A tryptophan in a loop near the start of the target's chain stands out at this site, with other aromatic residues and a few glutamates for company. The target is a methyltransferase type 11 domain-containing protein from Gammaproteobacteria, and the binder is a 121-residue nanobody. All structures and effects described here come from a prediction model rather than measurement, so real binding may differ.

Target sequence: MSHTEQTERWTDTEAQWYADNYGDWPTTRMPLNAVEWHGDETVVDLGCGTGSSLRHLTTLCPSGRLIGIEPTPAMLAIARKQTDEAGLSDRIDYQAGAAEAIPVADRCVDTVLAFSTYHHWQDIDASLTEITRVLKPGGRLLLSEEPEILNMHGFTLAEIETRLNRAGMSIVGTQRLREAPAECDLIVAAWPA

Starting nanobody: QVQLVETGGGLVQPGGSLRLSCAASGFILGVLYIGWARQVPGKGLEWVSYIEFFGYTYYQDSVKGRFTISRDNAKSTVYLQMNSLKPEDTAVYYCATRYLDPSTNEVKLSWGQGTQVTVSS

The predicted pose of the binder on its target:
Amino acid sequence: MSHTEQTERWTDTEAQWYADNYGDWPTTRMPLNAVEWHGDETVVDLGCGTGSSLRHLTTLCPSGRLIGIEPTPAMLAIARKQTDEAGLSDRIDYQAGAAEAIPVADRCVDTVLAFSTYHHWQDIDASLTEITRVLKPGGRLLLSEEPEILNMHGFTLAEIETRLNRAGMSIVGTQRLREAPAECDLIVAAWPA
Amino acid sequence: QVQLVETGGGLVQPGGSLRLSCAASGFILGVLYIGWARQVPGKGLEWVSYIEFFGYTYYQDSVKGRFTISRDNAKSTVYLQMNSLKPEDTAVYYCATRYLDPSTNEVKLSWGQGTQVTVSS
């Protein structure tokens, strides 16, 4: 399946329902728990939704600079509100944006997160160009998707890995993560030192 | 429990058009995806097009540019406009939805009964 542009925007009611029922789904934290952290990384979360992944990451990366990028205004508003309610507003910075034009400077990010967002990208090659632009030498991408969603799109892990290689990244590892009833596939890719 | 009722199938010549409708009841919220799958004779079930919760639309490559999925929020109805139909599009078309049941915390998939589309000269 091929992605097209978002043709309908979320209402406040729809966004709030998602945040209440799906915002903290285990796939927001499972990839973070599966990798090592030094504790001071600069991290960009592409398609950060309600900010659940980044709030969890404050415990794994206590000295890090955490940046959430979200194209949907209603979700961004919820992310700011929930982060303020958690007392974490001084730890996490939220910006409007999309993967195809990341509002972050060149070579300043240690880790990019792309959780449940690859299938949304309007231009995969442009998004990968932006990801490799913002990564520091030796930085990494953590990309995860639910297997059923990839299957519905006709995407395979092998195809995603091929695109990452063509963008100049090396595949560090690929694994299936489960916390019933949730599961996701995680690809970790490194940008050259 | 979400219930789905399809209409709009039929016999059409190659190059023709049909519009499928799927009336959904029992939900406004909780839907993760809603769309269309088809059972092509002698082949497995395949996804054709769907609308994701965030409003993104997706199409199988073989139908992109010819088929258009749309949603009428007021009527809780999803449409598949099928143009430039080919014999290869002959199939039973099913409306389907994935949704989160908050009472059980289960992700469920519901199907309609299907509607036959036949493209033949």

Residues are numbered sequentially along each chain, not by an antibody scheme. Each round makes one mutation in the current lead, which at first is the starting nanobody, a design the model cannot place on the target with confidence.

## Round 1: position 55

Could G to H at position 55 boost predicted binding to the target? Yes, it likely does. With glycine at this CDR2 position there is no dependable pose, whereas histidine settles against the target's Q6, E8 and W10. Its ring plausibly gives the loop a surface to rest on, which glycine cannot offer. This variant becomes the current lead.

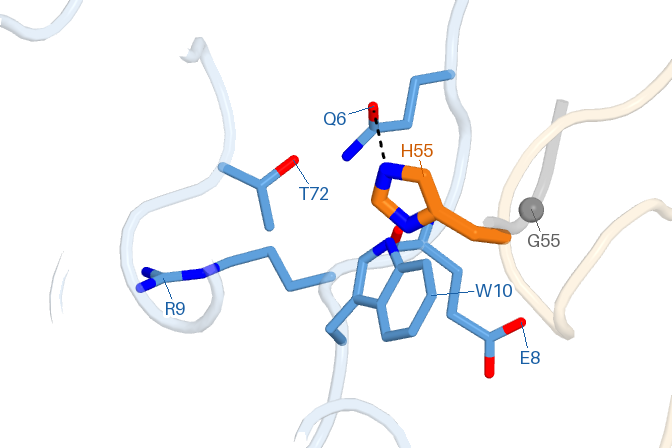
G to H at position 55 near the target's Q6, E8 and W10, with the old side chain in gray, the new one in orange and target residues in blue. The close-ups each come from a single predicted structure, whose polar contacts are dashed; the text counts only contacts that most of the models share.

## Round 2: position 52

Does E to W at position 52 reduce modelled binding? Yes, it is predicted to reduce it sharply. The CDR2 glutamate hydrogen-bonds to the target's H119, and with tryptophan the model no longer settles on a pose. A bulky ring probably cannot replace that acceptor, so E52 stays.

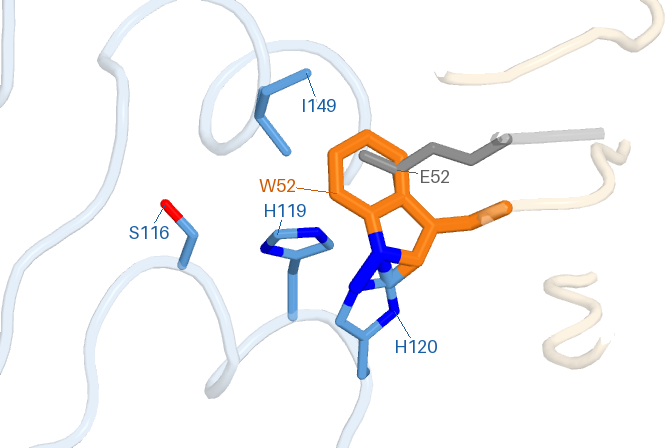
E to W at position 52, beside the target's H119, H120 and I149.

## Round 3: position 54

Would the variant with F to D at position 54 be predicted to bind more weakly than the current lead, or more strongly? Far more weakly, most likely. The CDR2 phenylalanine lies against the target's E14, while the aspartate variant has no reliable placement. Losing the ring and bringing one acid near another may both hurt.

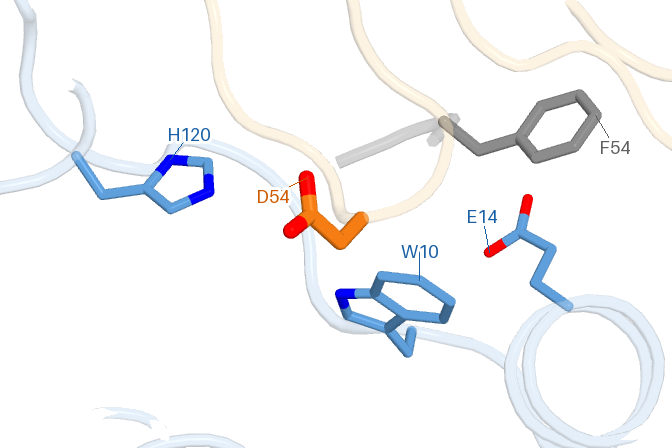
F to D at position 54, laid onto the earlier design's pose, with the target's W10, E14 and H120.

## Round 4: position 58

What is the expected affinity change for Y to I at position 58? A large decrease. This CDR2 tyrosine touches the target's M1, H3, H119 and H153 and hydrogen-bonds to its H120. With isoleucine the pose becomes uncertain, which suggests that this histidine-rich patch needs more than a hydrophobic side chain.

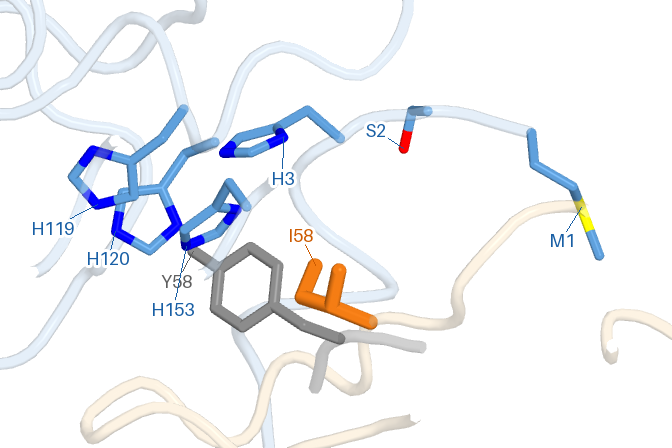
Y to I at position 58, among the target's M1, H3, H119, H120 and H153.

## Round 5: position 54

True or false: F to R at position 54 is expected to strengthen binding. False; predicted binding gets much weaker. Arginine could in principle pair with the target's E14, which the phenylalanine rests on, yet no convincing pose emerges. Since both charges fare badly here, the neutral ring is probably what matters. F54 remains.

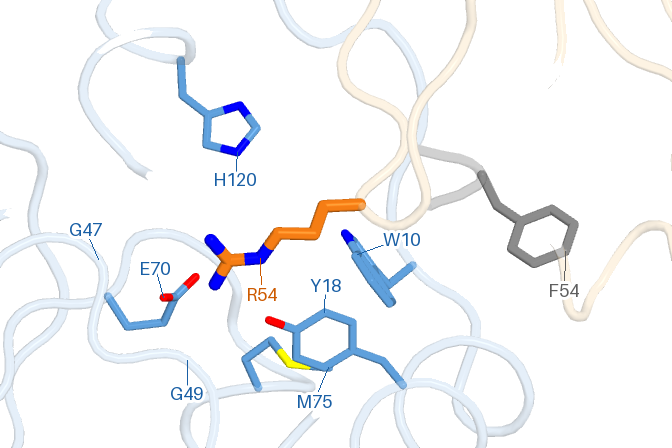
F to R at position 54, laid onto the earlier design's pose, with the target's W10, Y18, E70 and H120.

## Round 6: position 30

What happens to computed affinity when G to E at position 30 is introduced? It is predicted to rise greatly. The CDR1 glycine only grazes the target's W17, but glutamate lies against that ring, and its backbone hydrogen-bonds to the target's Y22.

Elsewhere, the binder's H55 gains contact with the target's R9 and a hydrogen bond to its backbone, and the binder's Y56 meets the target's H3. A better anchored CDR1 may help seat CDR2. The current lead now carries E30 and H55.

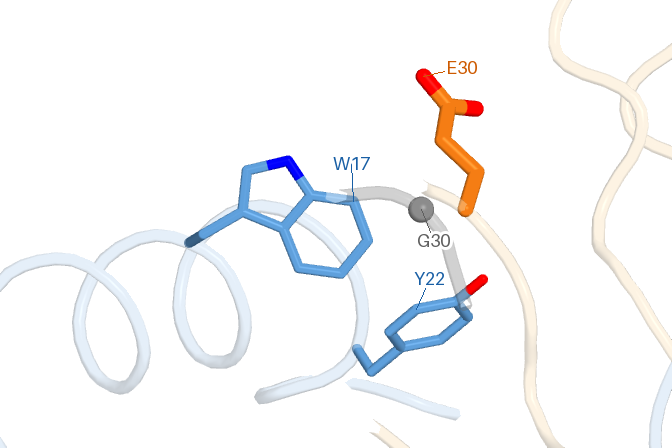
G to E at position 30, next to the target's W17 and Y22.

## Round 7: position 56

Could Y to F at position 56 boost predicted binding? No, it likely reduces it. Both rings at this CDR2 position touch the target's W10 and H120, but phenylalanine trades the target's H3 for E5. The binder's W47 also leaves the target's M1, and its H55 loses the bond to the backbone of the target's R9. The hydroxyl may help position the loop, so Y56 is kept.

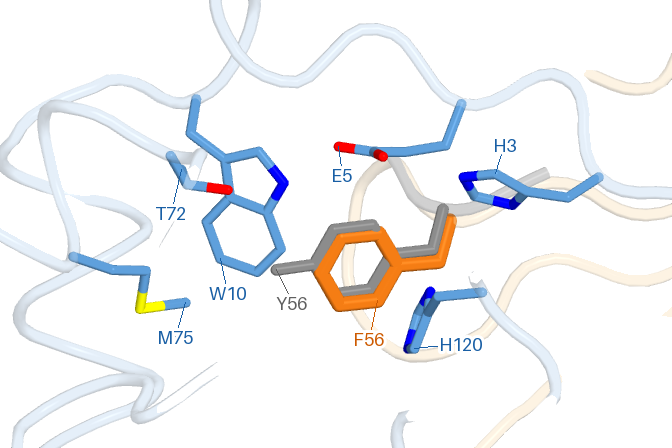
Y to F at position 56, with the target's H3, E5, W10 and H120.

## Round 8: position 105

Does N to F at position 105 reduce predicted binding? Yes, the model expects a steep drop. The CDR3 asparagine just brushes the target's P181, and phenylalanine makes only glancing contact with that residue and the target's W25. The binder's W47 loses the target's M1, but such small shifts do not explain so large a fall. N105 stays.

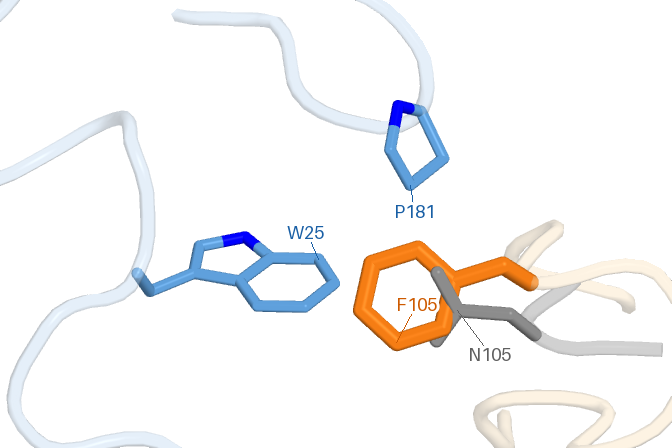
N to F at position 105, near the target's W25 and P181.

## Round 9: position 98

Would R to V at position 98 be expected to give weaker binding than the current lead, or stronger? Much weaker, most likely. The CDR3 arginine forms salt bridges with the target's E146 and E148, and the valine variant cannot be placed with confidence. A short, uncharged side chain presumably leaves this acidic pair without a partner, and R98 is retained.

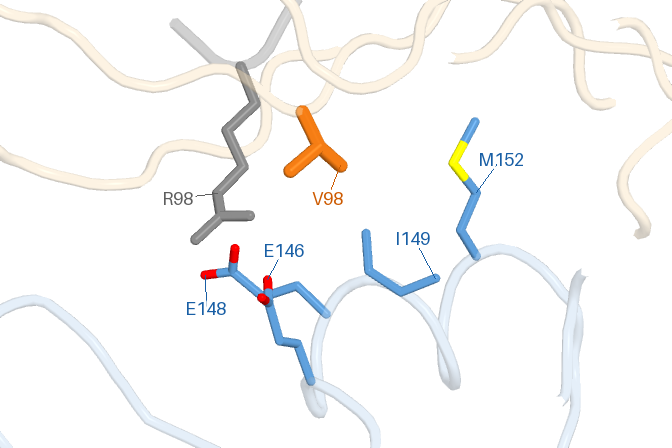
R to V at position 98, facing the target's E146 and E148.

## Round 10: position 30

What is the expected affinity change for E to V at position 30? A marked decrease. Valine still touches the target's W17, but the backbone hydrogen bond to the target's Y22 disappears. CDR2 loosens too: the binder's F54 and Y56 lose the target's W10 and H3 respectively, and its T57 loses a backbone-to-backbone bond with the target's T4.

Touching the tryptophan appears insufficient. Glutamate's length and polar tip may position the loop better than either valine or glycine does, and E30 stays.

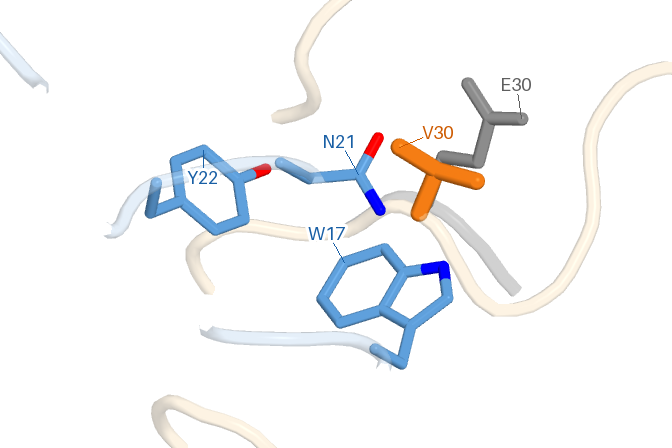
E to V at position 30, with the target's W17, N21 and Y22.

## Round 11: position 52

True or false: E to H at position 52 strengthens modelled binding. False; binding is predicted to be far weaker. The glutamate's hydrogen bond to the target's H119 gives way to an unsettled pose, even though histidine can form hydrogen bonds itself. Taken with the tryptophan result, this points to a need for a slim, acidic acceptor.

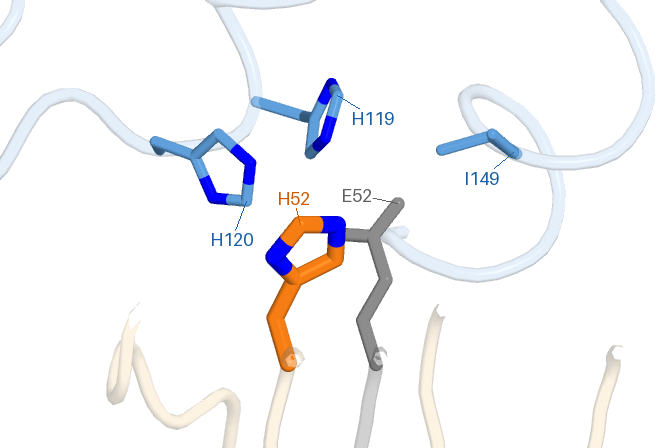
E to H at position 52, beside the target's H119, H120 and I149.

## Round 12: position 55

What happens to predicted affinity when H to G at position 55 is introduced? It falls steeply. By now the histidine touches the target's R9, W10 and E14, hydrogen-bonding to E14 and to the backbone of R9. Restoring glycine leaves no trustworthy pose even with the binder's E30 present, so H55 seems to be an anchor in its own right and is kept.

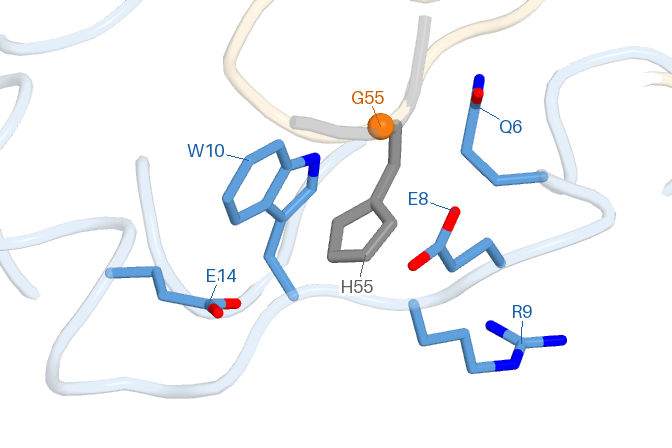
H to G at position 55, with the target's R9, W10 and E14.

## Round 13: position 32

Could L to R at position 32 boost computed binding? Yes, it likely does. The CDR1 leucine touches only the target's Y22. Arginine keeps that contact, reaches the target's I149 and forms a salt bridge with its E146, so the long stem and charged tip both appear useful.

Nearby, the binder's L100 gains the target's N21, and its Y56 shifts from the target's H3 to E5. The binder's Y33 and W47 give up the target's I149 and M1 respectively. R32 joins the current lead.

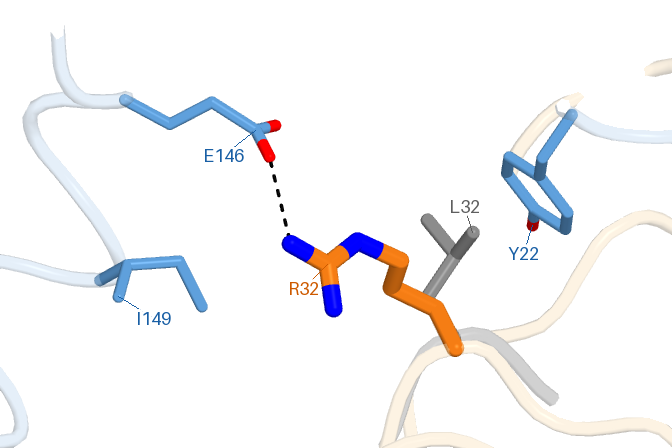
L to R at position 32, with the target's Y22, E146 and I149.

## Round 14: position 100

Is L to F at position 100 expected to reduce binding? No, predicted binding holds about level. The CDR3 leucine lies against the target's N21 and Y22, while phenylalanine moves to the target's W25 and P181 and bonds to Y22 through its own backbone. The binder's Y33 regains the target's I149, and its R98 regains a salt bridge with the target's E146. The gains and losses seem to cancel, and the current lead keeps L100.

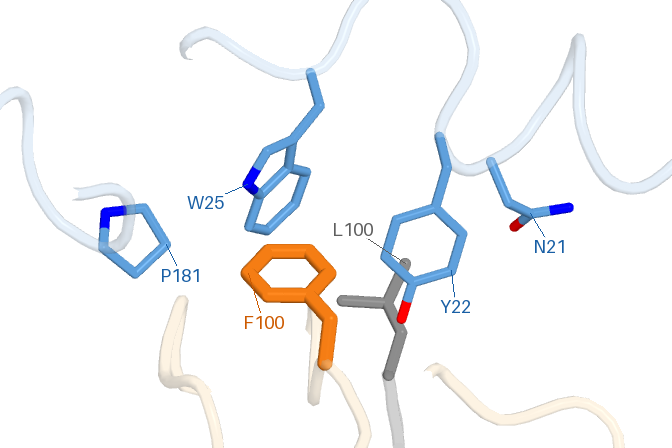
L to F at position 100, among the target's N21, Y22, W25 and P181.

## Round 15: position 50

Would Y to K at position 50 make predicted binding weaker or stronger? Considerably weaker, most likely. The CDR2 tyrosine rests on the target's M1, M152 and H153 and hydrogen-bonds to H153. With lysine the model finds no firm pose, perhaps because a flexible, charged chain covers methionines poorly. Y50 remains.

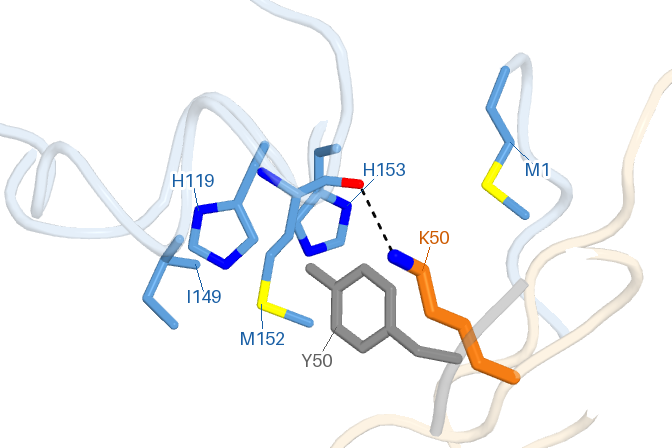
Y to K at position 50, near the target's M1, M152 and H153.

## Round 16: position 109

What is the expected affinity change for L to T at position 109? An increase. Neither residue at this CDR3 position touches the target consistently, and the only other change is that the binder's L100 leaves the target's N21. The contacts do not explain the gain, though an effect on the loop's shape is possible. T109 is carried forward.

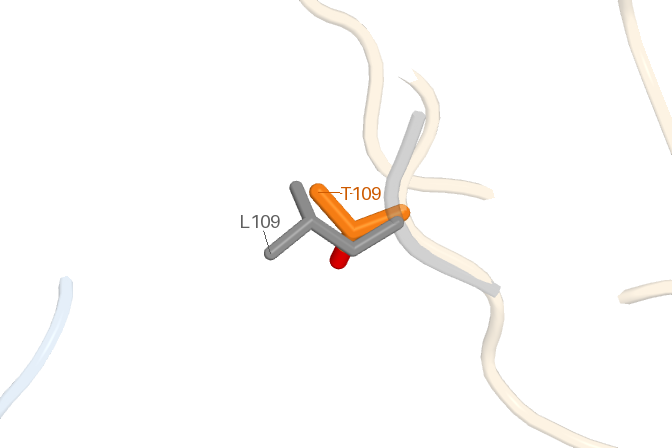
L to T at position 109, with no target residue close enough to be drawn.

## Round 17: position 58

True or false: Y to D at position 58 is expected to strengthen binding. False; predicted binding weakens greatly. The tyrosine lies against the target's H119 and H153 and hydrogen-bonds to its H120, whereas aspartate leaves the pose in doubt. Neither hydrophobic isoleucine nor polar aspartate substitutes, suggesting that the site needs tyrosine's combination of ring, reach and hydroxyl.

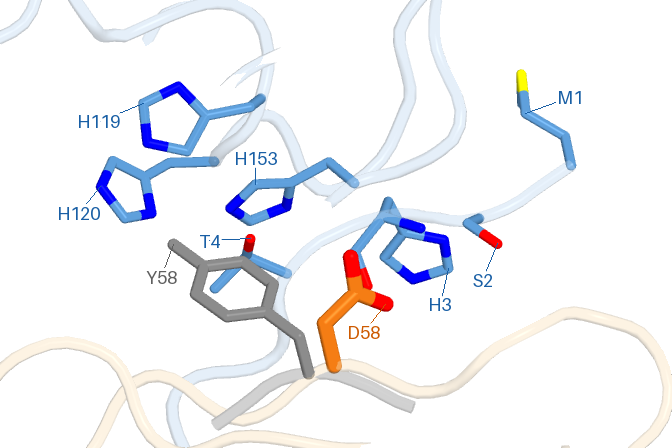
Y to D at position 58, with the target's H119, H120 and H153.

## The resulting design

The best design carries four mutations: G to E at position 30, L to R at position 32, G to H at position 55 and L to T at position 109. It has a confidently modelled interface and is predicted to bind far better than the starting nanobody.

Final nanobody: QVQLVETGGGLVQPGGSLRLSCAASGFILEVRYIGWARQVPGKGLEWVSYIEFFHYTYYQDSVKGRFTISRDNAKSTVYLQMNSLKPEDTAVYYCATRYLDPSTNEVKTSWGQGTQVTVSS

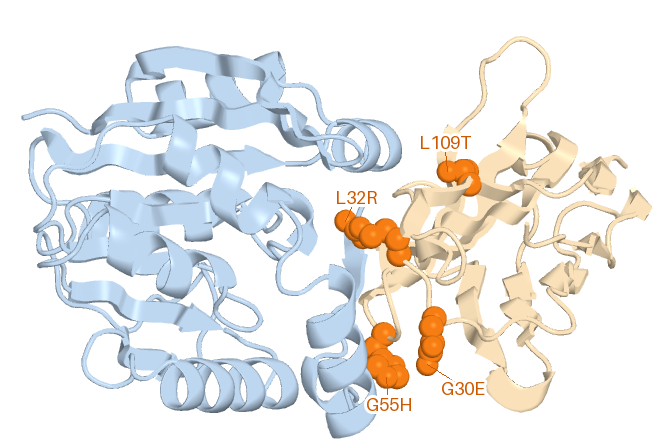
The whole final complex, with the target in pale blue, the binder in pale orange and side chains that differ from the start as orange spheres.

## What this target wants

The predictions favor a ring-rich CDR2 at the heart of the interface. Around the target's W10, they favor histidine at position 55, which bonds to the target's R9 backbone and E14; phenylalanine at 54, which lies against the target's W10, E14 and W17; and tyrosine at 56, which in the final model hydrogen-bonds to the target's T72. The target's H119, H120 and H153 are best served by hydrogen bonds from the binder's E52, Y58 and Y50 respectively.

Beyond CDR2, the predictions favor glutamate at position 30, which ends up covering and hydrogen-bonding to the target's W17, and arginines at 32 and 98 to pair with the target's E146 and E148. Threonine at 109 is preferred for no evident reason, and position 100 accepts leucine or phenylalanine. The binder's Y33, W47, F53 and V107 also make contact, but their importance is untested.

The predictions argue against swapping the rings at 50, 54 and 58 for charged residues, or the one at 58 for isoleucine. They also disfavor rings at 52 and 105, glycine at 30 or 55, valine at 30 or 98, and removing the hydroxyl at 56.